Designing a minibinder against cyanate hydratase

The target is cyanate hydratase from Vanrija.

Target sequence: MAALHAHSVTLLEAKQRSGLTFAQIAEKVGKEEVWVATVFFGNMYADDETAAKIAAAVGLSDEATIKAVAGKGPASLGVDGMVVRKPSWEGGVPTDPVLYRLYEVIMVHGLSIKAIIQEKFQDGIMSAINFKAKVDRVPDPKGDRVVITLDGKFLSYEF

Starting binder sequence: EIKFVNQDFSPKLKRKIRRIVKELGLPEDAEVLAVEEDGGYYVVYIYKDEDGDEYFVYFWLPAN

Here is the predicted structure of the unmutated complex.
């Protein structure tokens, strides 16, 4: 598991003290739940306005941490884009069982999913920028289900 | 030392990318990839910071 940056530790501690869930913070800030969590874990960055809203939501006033959450990305220049910090996994894969199960989905089903996308669309790829992830708990008599939605704009390689 | 990895970057595109990199203050020991999409370029700028963390900066540039 990759080590957390200092600003993520501070931010996660403030969240713990606030008693808020990621869903509640996301609602207060007007952003997607998974995206907010990704910012807390230091793998994406917010613009200045959103960083201030996140800090206010969890009762954090530490200026250094707020500036670190804001980062400096293409949006600060009026350019459409984002900054992603990729975690480094020992051996190239996650060792946490929950994360490994998600990695396994790509290992087992990745080629099939790609092939089906190409049948339903055309030659192309799902956007990493125009993209949302969602996690839902769905009741089931045999045990509740985890439903993960990956919703991204399709970008065609051909015109 | 920006390495323009995936081929025939025009001088104009290189200048646009270098300007953004400079204005953001990004490390120049990096690689850049670009794919033409939707009348512009989808650019990925890849670098490692002093601690070895790898960063992917995605941005889209219109061709104009």
């Amino acid at each position: 598991m990759a080590a957390l940056h200092a600003h993520s530790v501070t931010l996660l501690e403030a969240k713990q003290r606030s008693g808020l869930t990621f869903a509640q913070i996301a609602e207060k800030v007007g952003k997607e739940e998974v995206w907010v969590a990704t910012v807390f874990f230091g793998n994406m960055y917010a613009d200045d306005e959103t960083a201030a809203k996140i800090a206010a939501a969890v009762g954090l006033s530490d200026e250094a941490t707020i500036k670190a959450v804001a980062g400096k990305g293409p949006a600060s220049l009026g350019v459409d884009g984002m900054v992603v910090r990729k975690p480094s996994w020992e051996g190239g894969v996650p060792t946490d069982p929950v994360l490994y199960r998600l990695y396994e989905v790509i290992m087992v089903h990745g080629l099939s999913i790609k092939a089906i996308i190409q049948e339903k669309f055309q030659d192309g790829i799902m956007s990493a920028i125009n993209f949302k992830a969602k996690v839902d708990r769905v009741p089931d008599p045999k045990g509740d289900r985890v439903v993960i939605t990956l919703d991204g704009k399709f970008l065609s390689y051909e015109f | 030392e920006i390495k323009f990895v995936n081929q025939d970057f025009s001088p104009k595109l290189k200048r646009k990318i270098r300007r953004i990199v400079k204005e953001l203050g990004l490390p120049e020991d990096a690689e850049v990839l670009a794919v033409e999409e939707d009348g512009g370029y989808y650019v990925v700028y890849i670098y490692k910071d002093e601690d070895g963390d790898e960063y992917f900066v995605y941005f889209w540039l219109p061709a104009n």

All structures and outcomes here are computed predictions, untested by experiment.

(1) Problem: What is the expected binding outcome of p.Leu24Phe with p.Glu54Lys, relative to the parent (the best design so far, initially the starting binder)? Solution: Greatly diminished binding is predicted. In the parent, helix residue Leu24 rests against target Gly73, Pro74 and Leu77, while Glu54, in the fourth strand, pairs its backbone with target Lys86. The variant cannot be placed reliably on the target, so its contacts offer no explanation.

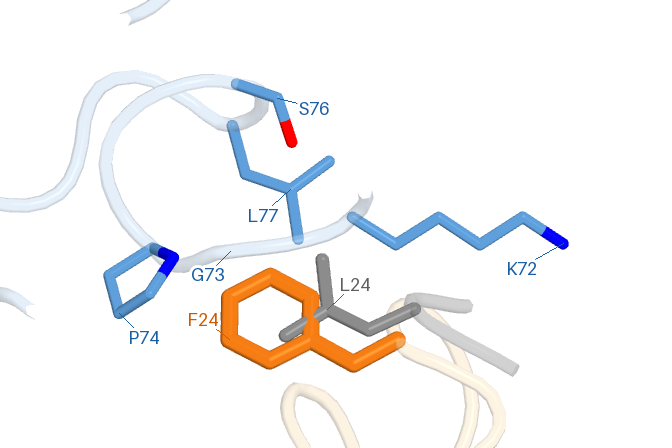
The p.Leu24Phe site with target Gly73, Pro74 and Leu77; close-ups show the old side chain gray, the new one orange and target residues blue. Here and below, any dashes link polar atoms that lie close in one sampled model; the text goes by what most predictions agree on, which may be fewer bonds.

(2) Problem: Does the p.Phe56Thr variant hold the target more tightly? Solution: Seemingly yes; its predicted grip is much tighter, and it becomes the parent. This fourth-strand position keeps its backbone pairing with target Val84. Where phenylalanine only leaned on target Lys86, threonine hydrogen-bonds to it, suggesting that a small polar group better suits this charged neighbour.

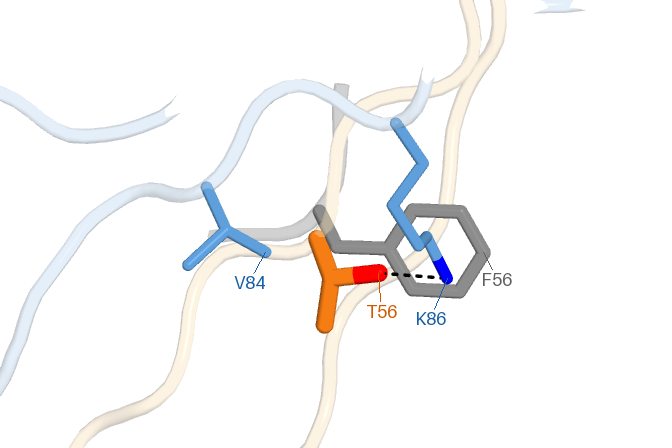
The p.Phe56Thr site with target Val84 and Lys86.

(3) Problem: Would p.Glu37Lys with p.Glu54Phe be a gain or a loss for binding? Solution: A predicted loss. In the binder's second strand, residue 37 gives up its salt bridge to target Lys153 and its contact with Leu155, merely grazing Ser156. Binder Phe54 retains the contacts with target Lys86. The charge reversal may be responsible, but it is not tested alone.

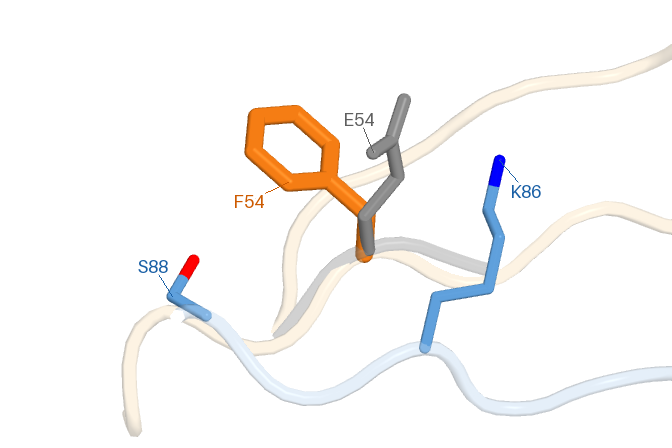
The p.Glu54Phe site with target Lys86 and Ser88.

(4) Problem: Is the version with p.Ile20Phe and p.Phe59Leu a better binder than the parent? Solution: No, it is predicted to be poorer. Helix residue 20 and fourth-strand residue 59 both still touch target Val79, but Leu59 loses target Pro74. The binder's helix also loses contacts with target Lys72 and Pro74, so the reshaped hydrophobic pair may seat it less well.

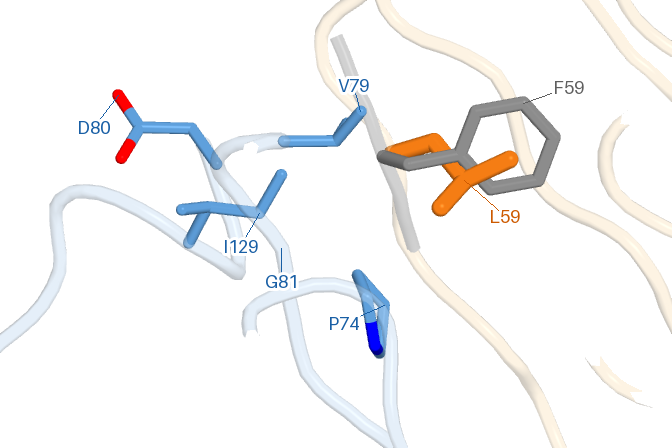
The p.Phe59Leu site with target Pro74 and Val79.

(5) Problem: Would p.Glu37Asp with p.Tyr42Glu tighten or loosen the grip? Solution: Tighten it, as modelled, and both mutations are carried forward. Binder Asp37 preserves the salt bridge to target Lys153. In the third strand, Glu42 keeps tyrosine's contacts with target Ala128, Ile129 and Leu155 and adds a hydrogen bond to Ser127. Binder Val35 also gains contact with target Ile125 and Leu155. These additions plausibly help, though the mutations share the credit.

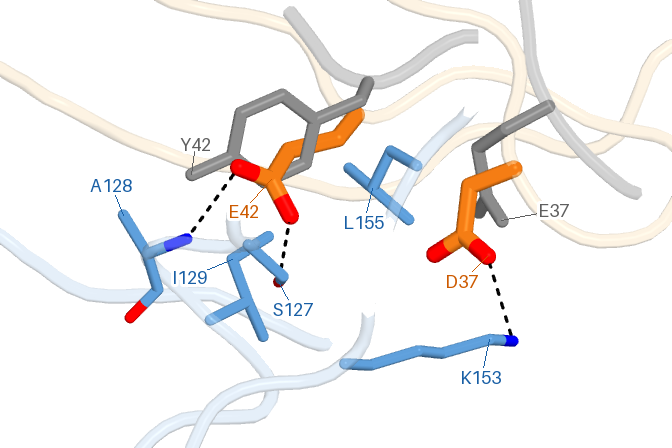
The p.Tyr42Glu and p.Glu37Asp sites with target Ser127, Ala128, Ile129, Lys153 and Leu155.

(6) Problem: Is p.Val35Phe with p.Glu36Asn expected to increase affinity? Solution: Yes, an increase is expected, making this the parent. In the second strand, Phe35 lies against target Ile125 and Tyr157, though it drops valine's contact with Leu155. Binder Asn36 hydrogen-bonds to the backbone of target Tyr157, whereas glutamate hardly engaged the target. Binder Glu42 gains a bond to the backbone of target Ile129. Either mutation could contribute.

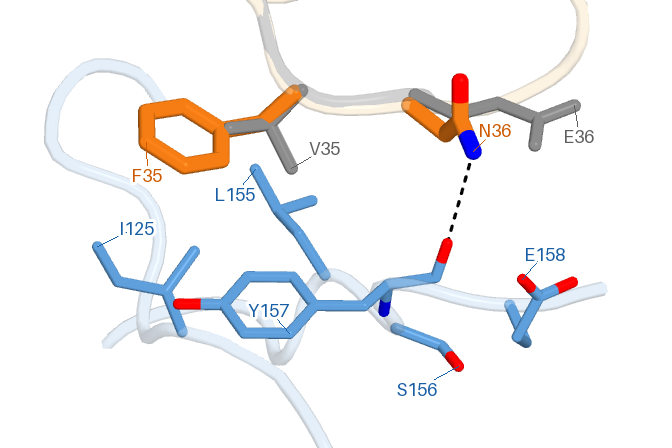
The p.Val35Phe and p.Glu36Asn sites with target Ile125, Leu155 and Tyr157.

(7) Problem: What should p.Asp38Arg with p.Glu42Asp do to binding? Solution: It is predicted to diminish it greatly. Binder loop residue 38 trades its salt bridge with target Lys153 for one with Asp80. Binder Asp42 makes no lasting contact, losing the hydrogen bonds to target Ser127, Ala128 and Ile129, and the helix sheds contacts too. The new charge pair apparently cannot compensate.

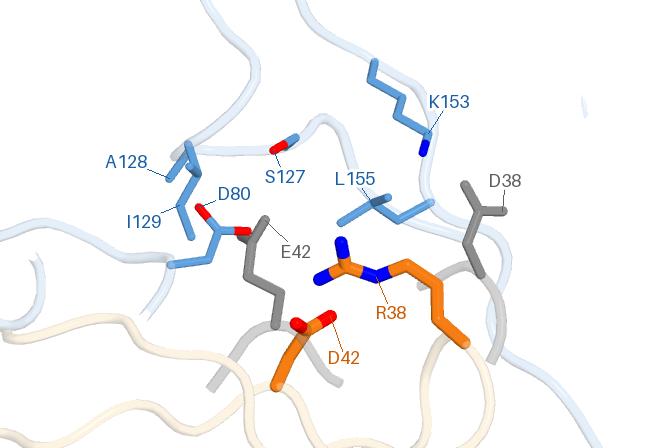
The p.Glu42Asp and p.Asp38Arg sites with target Asp80, Ser127, Ala128, Ile129 and Lys153.

(8) Problem: Does the p.Phe35Ala variant hold on more tightly? Solution: Seemingly not; its modelled grip loosens. Alanine touches target Leu155 and Tyr157 but no longer reaches Ile125, and the binder's helix loses target Lys72. A methyl group probably covers this hydrophobic patch less well than a ring.

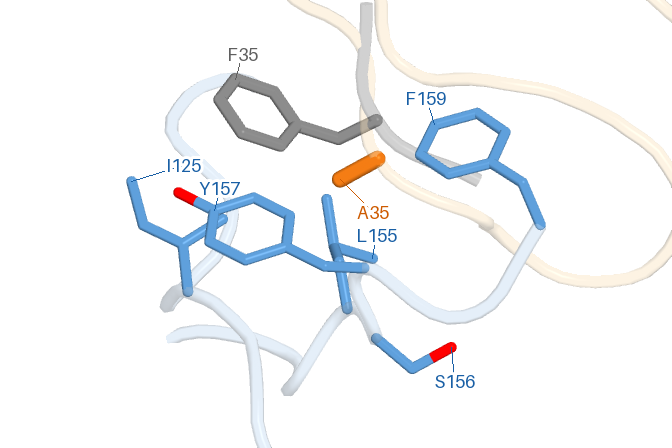
The p.Phe35Ala site with target Ile125, Leu155 and Tyr157.

(9) Problem: Would p.Ile20Tyr with p.Asp38Tyr be a gain or a loss? Solution: A large predicted loss. Binder residue 20 shifts from target Leu77 to Val79, and its helix neighbours lose target Lys72. Uncharged Tyr38 forfeits the binder loop's salt bridge to target Lys153 and finds no stable partner. Both changes may hurt.

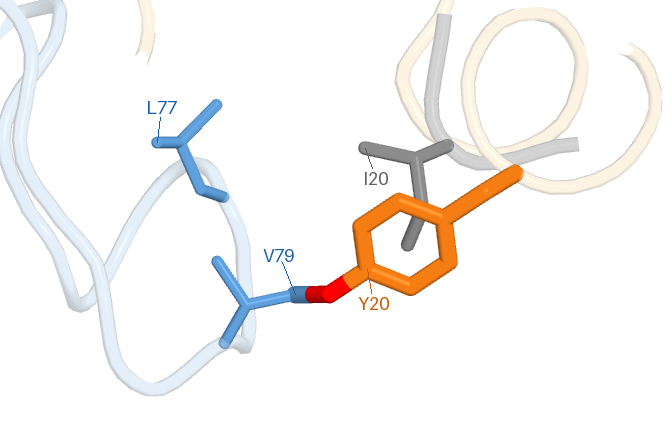
The p.Ile20Tyr site with target Leu77 and Val79.

(10) Problem: Is the p.Phe35Tyr version a better binder than the parent? Solution: No, they are predicted to be on par, so Phe35 stays. Both rings sit against target Ile125 and Tyr157, suggesting that the ring does the work and the added hydroxyl matters little.

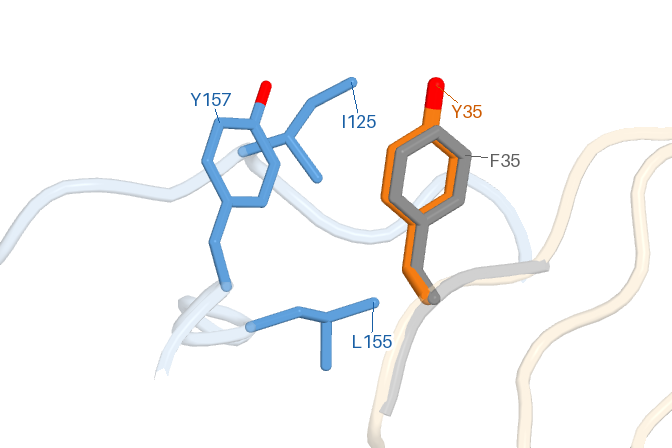
The p.Phe35Tyr site with target Ile125, Leu155 and Tyr157.

(11) Problem: Would p.Glu42Asp with p.Phe59Ile tighten or loosen the grip? Solution: Loosen it sharply, by prediction. Binder Asp42 only brushes target Ser127, Ile129 and Leu155, without glutamate's hydrogen bonds. Binder Ile59 still meets target Pro74, but the helix loses contacts with target Lys72 and Leu77. The shortened acid is a suspect, although this pair cannot establish that.

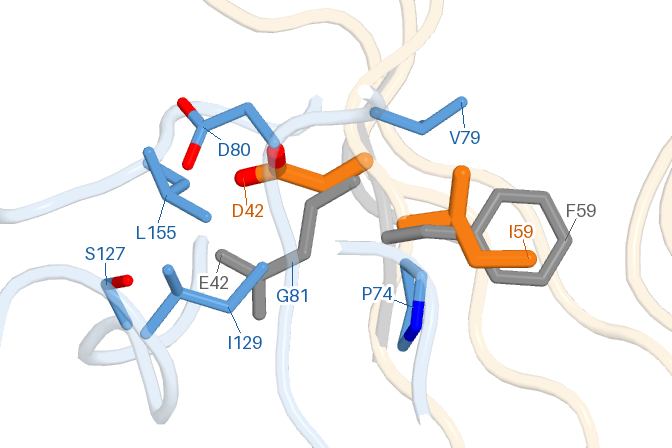
The p.Glu42Asp and p.Phe59Ile sites with target Pro74, Ser127, Ile129 and Leu155.

(12) Problem: Is p.Leu24Tyr with p.Glu54Asp expected to increase affinity? Solution: No; a large decrease is expected. Binder Tyr24 hydrogen-bonds to the backbone of target Ser76 and keeps Leu77, but leaves Lys72, Gly73 and Pro74, perhaps being too bulky for leucine's place. Binder Asp54 retains backbone pairing with target Lys86 but lacks the salt bridge that Glu54 makes in the current parent.

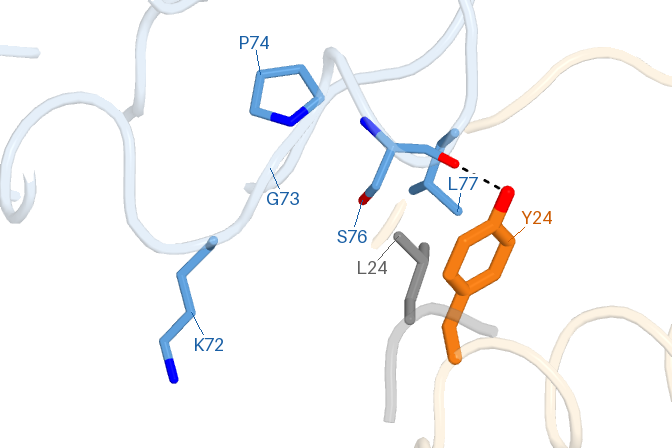
The p.Leu24Tyr site with target Lys72, Gly73, Pro74, Ser76 and Leu77.

(13) Problem: What is the expected outcome of p.Glu42Gln with p.Glu54Leu? Solution: Much weaker predicted binding. Binder Gln42 still hydrogen-bonds to target Ser127, but not to the backbone of Ala128 or Ile129. Binder Leu54 moves against target Pro87 and Glu90, losing both backbone pairing and the salt bridge with Lys86. Removing either carboxylate could be costly.

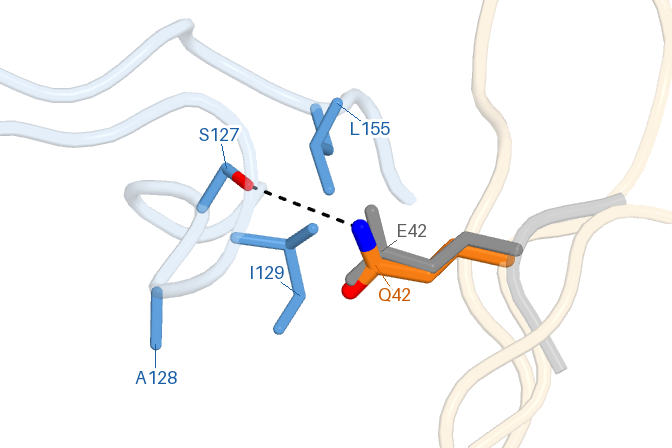
The p.Glu42Gln site with target Ser127, Ala128, Ile129 and Leu155.

(14) Problem: Does the variant with p.Phe35Pro and p.Tyr55Gln hold on more tightly? Solution: Seemingly not; its computed grip is far looser. Binder Pro35 still touches target Ile125 and Tyr157, although proline generally suits strands poorly. In the fourth strand, Gln55 scarcely reaches target Tyr45 and Arg85, where the tyrosine ring lay. The salt bridge from binder Asp38 to target Lys153 also disappears, leaving several possible causes.

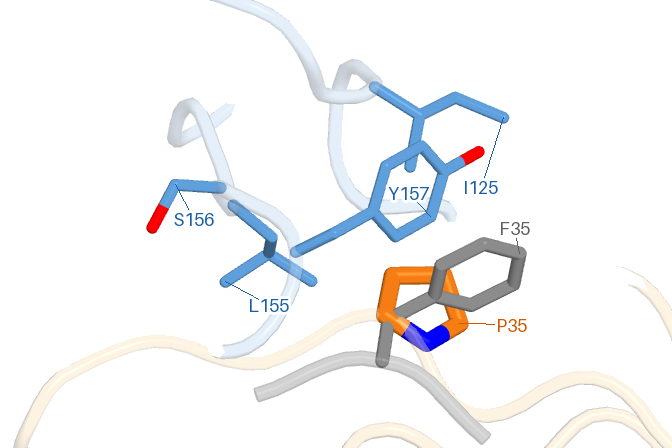
The p.Phe35Pro site with target Ile125, Leu155 and Tyr157.

(15) Problem: Would p.Asn36Met with p.Glu42Ser be a gain or a loss? Solution: A heavy loss, as computed. Nonpolar Met36 gives up the binder's hydrogen bond to target Tyr157. Binder Ser42 only skims target Leu155 and is probably too short to bond with Ser127, Ala128 or Ile129.

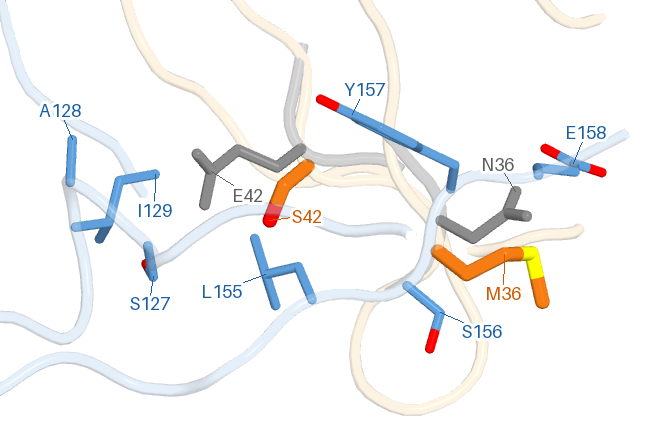
The p.Glu42Ser and p.Asn36Met sites with target Ser127, Ala128, Ile129, Leu155 and Tyr157.

(16) Problem: Is the version with p.Ile20Leu and p.Tyr55Glu a better binder than the parent? Solution: No, it is predicted to be far poorer. Binder residue 20 switches from target Leu77 to Val79, while binder Glu55 keeps target Arg85 but loses Tyr45. A new salt bridge from binder Asp49 to target Arg85 apparently does not offset the altered packing.

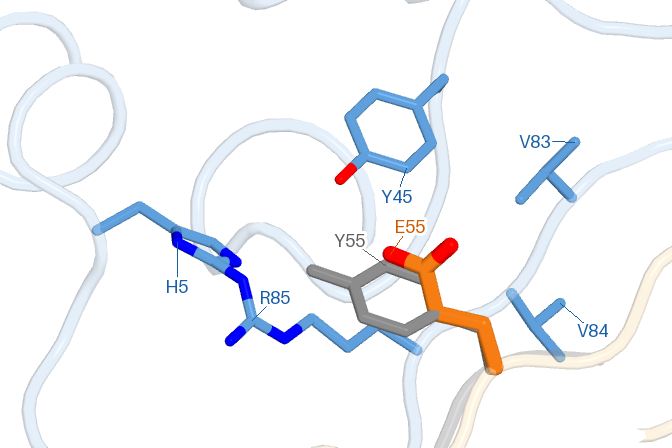
The p.Tyr55Glu site with target Tyr45 and Arg85.

(17) Problem: Would p.Leu24Ala tighten or loosen the grip? Solution: It is predicted to loosen it. Alanine retains target Leu77 but loses Lys72, Gly73 and Pro74, and neighbouring binder Glu23 loses its contacts too. Leucine's size probably helps seat the helix on this surface.

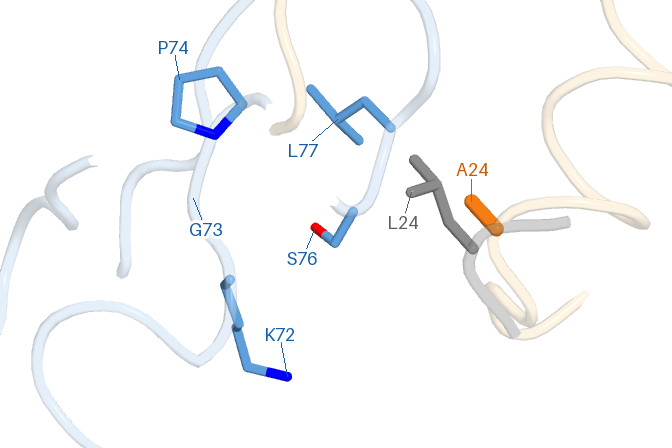
The p.Leu24Ala site with target Lys72, Gly73, Pro74 and Leu77.

(18) Problem: Is p.Glu42Asp alone expected to increase affinity? Solution: No; a steep decrease is expected. Aspartate still touches target Ile129 and Leu155, but the hydrogen bonds to Ser127 and the backbone of Ala128 and Ile129 vanish. With the charge unchanged and the side chain one methylene shorter, reach appears decisive.

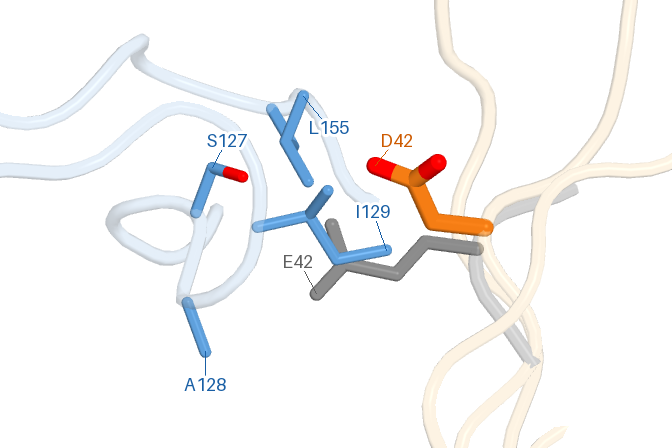
The p.Glu42Asp site with target Ser127, Ala128, Ile129 and Leu155.

(19) Problem: What is the expected outcome of p.Glu42Leu with p.Glu54Arg? Solution: Greatly diminished binding, as modelled. Binder Leu42 stays against target Ile129 and Leu155, but its side chain cannot hydrogen-bond. Binder Arg54 keeps backbone pairing with target Lys86 while replacing the salt bridge with a nearby like charge. Lost bonds and repulsion may both contribute.

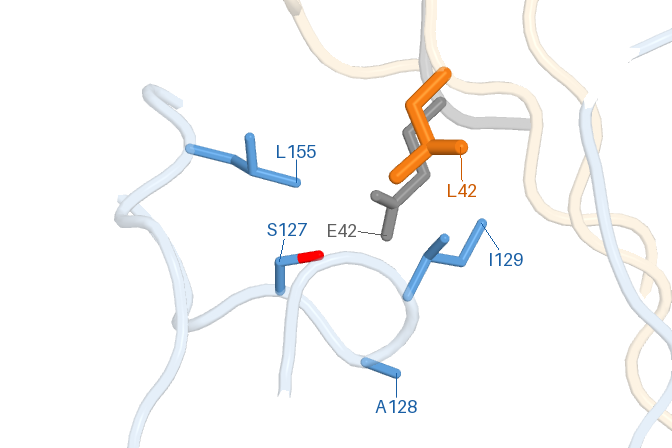
The p.Glu42Leu site with target Ser127, Ala128, Ile129 and Leu155.

The best design overall is variant 6, carrying p.Val35Phe, p.Glu36Asn, p.Glu37Asp, p.Tyr42Glu and p.Phe56Thr. Its interface is confidently modelled, and its predicted binding is far better than the starting binder's.

Final sequence: EIKFVNQDFSPKLKRKIRRIVKELGLPEDAEVLAFNDDGGYEVVYIYKDEDGDEYTVYFWLPAN

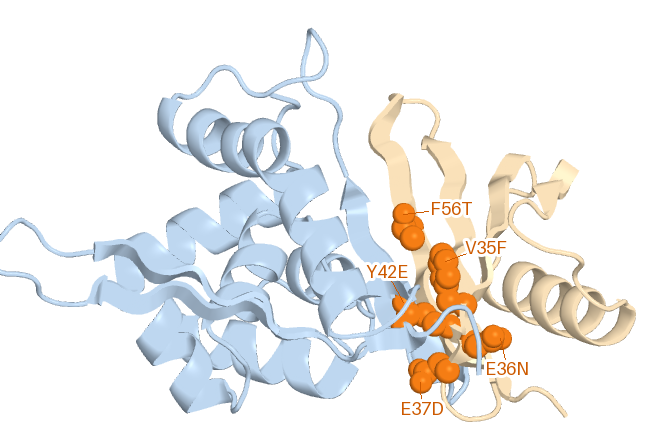
The whole final complex, with the target pale blue, the binder pale orange and side chains that differ from the start as orange spheres.

The predictions favor a binder whose fourth strand pairs its backbone, at residues 54, 56, 58 and 60, with target Lys86, Val84, Met82 and Asp80. Single mutations give the clearest side-chain preferences: threonine over phenylalanine at 56, beside target Lys86; glutamate at 42, long enough to bond with target Ser127, Ala128 and Ile129; an aromatic ring at 35, against target Ile125 and Tyr157; and leucine at 24, against the target stretch from Lys72 to Leu77.

Paired mutations suggest, less firmly, keeping acids at binder positions 37 and 38 for target Lys153, glutamate at 54 for Lys86, asparagine at 36 for the Tyr157 backbone, and tyrosine at 55 for Tyr45 and Arg85. They likewise support retaining binder Ile20 and Phe59 against target Leu77 and Pro74. The predictions favor avoiding a shorter or uncharged residue at binder position 42, alanine at 24 or 35 and, more tentatively, aromatic bulk at 20 or 24 and positive charges facing the target's lysines.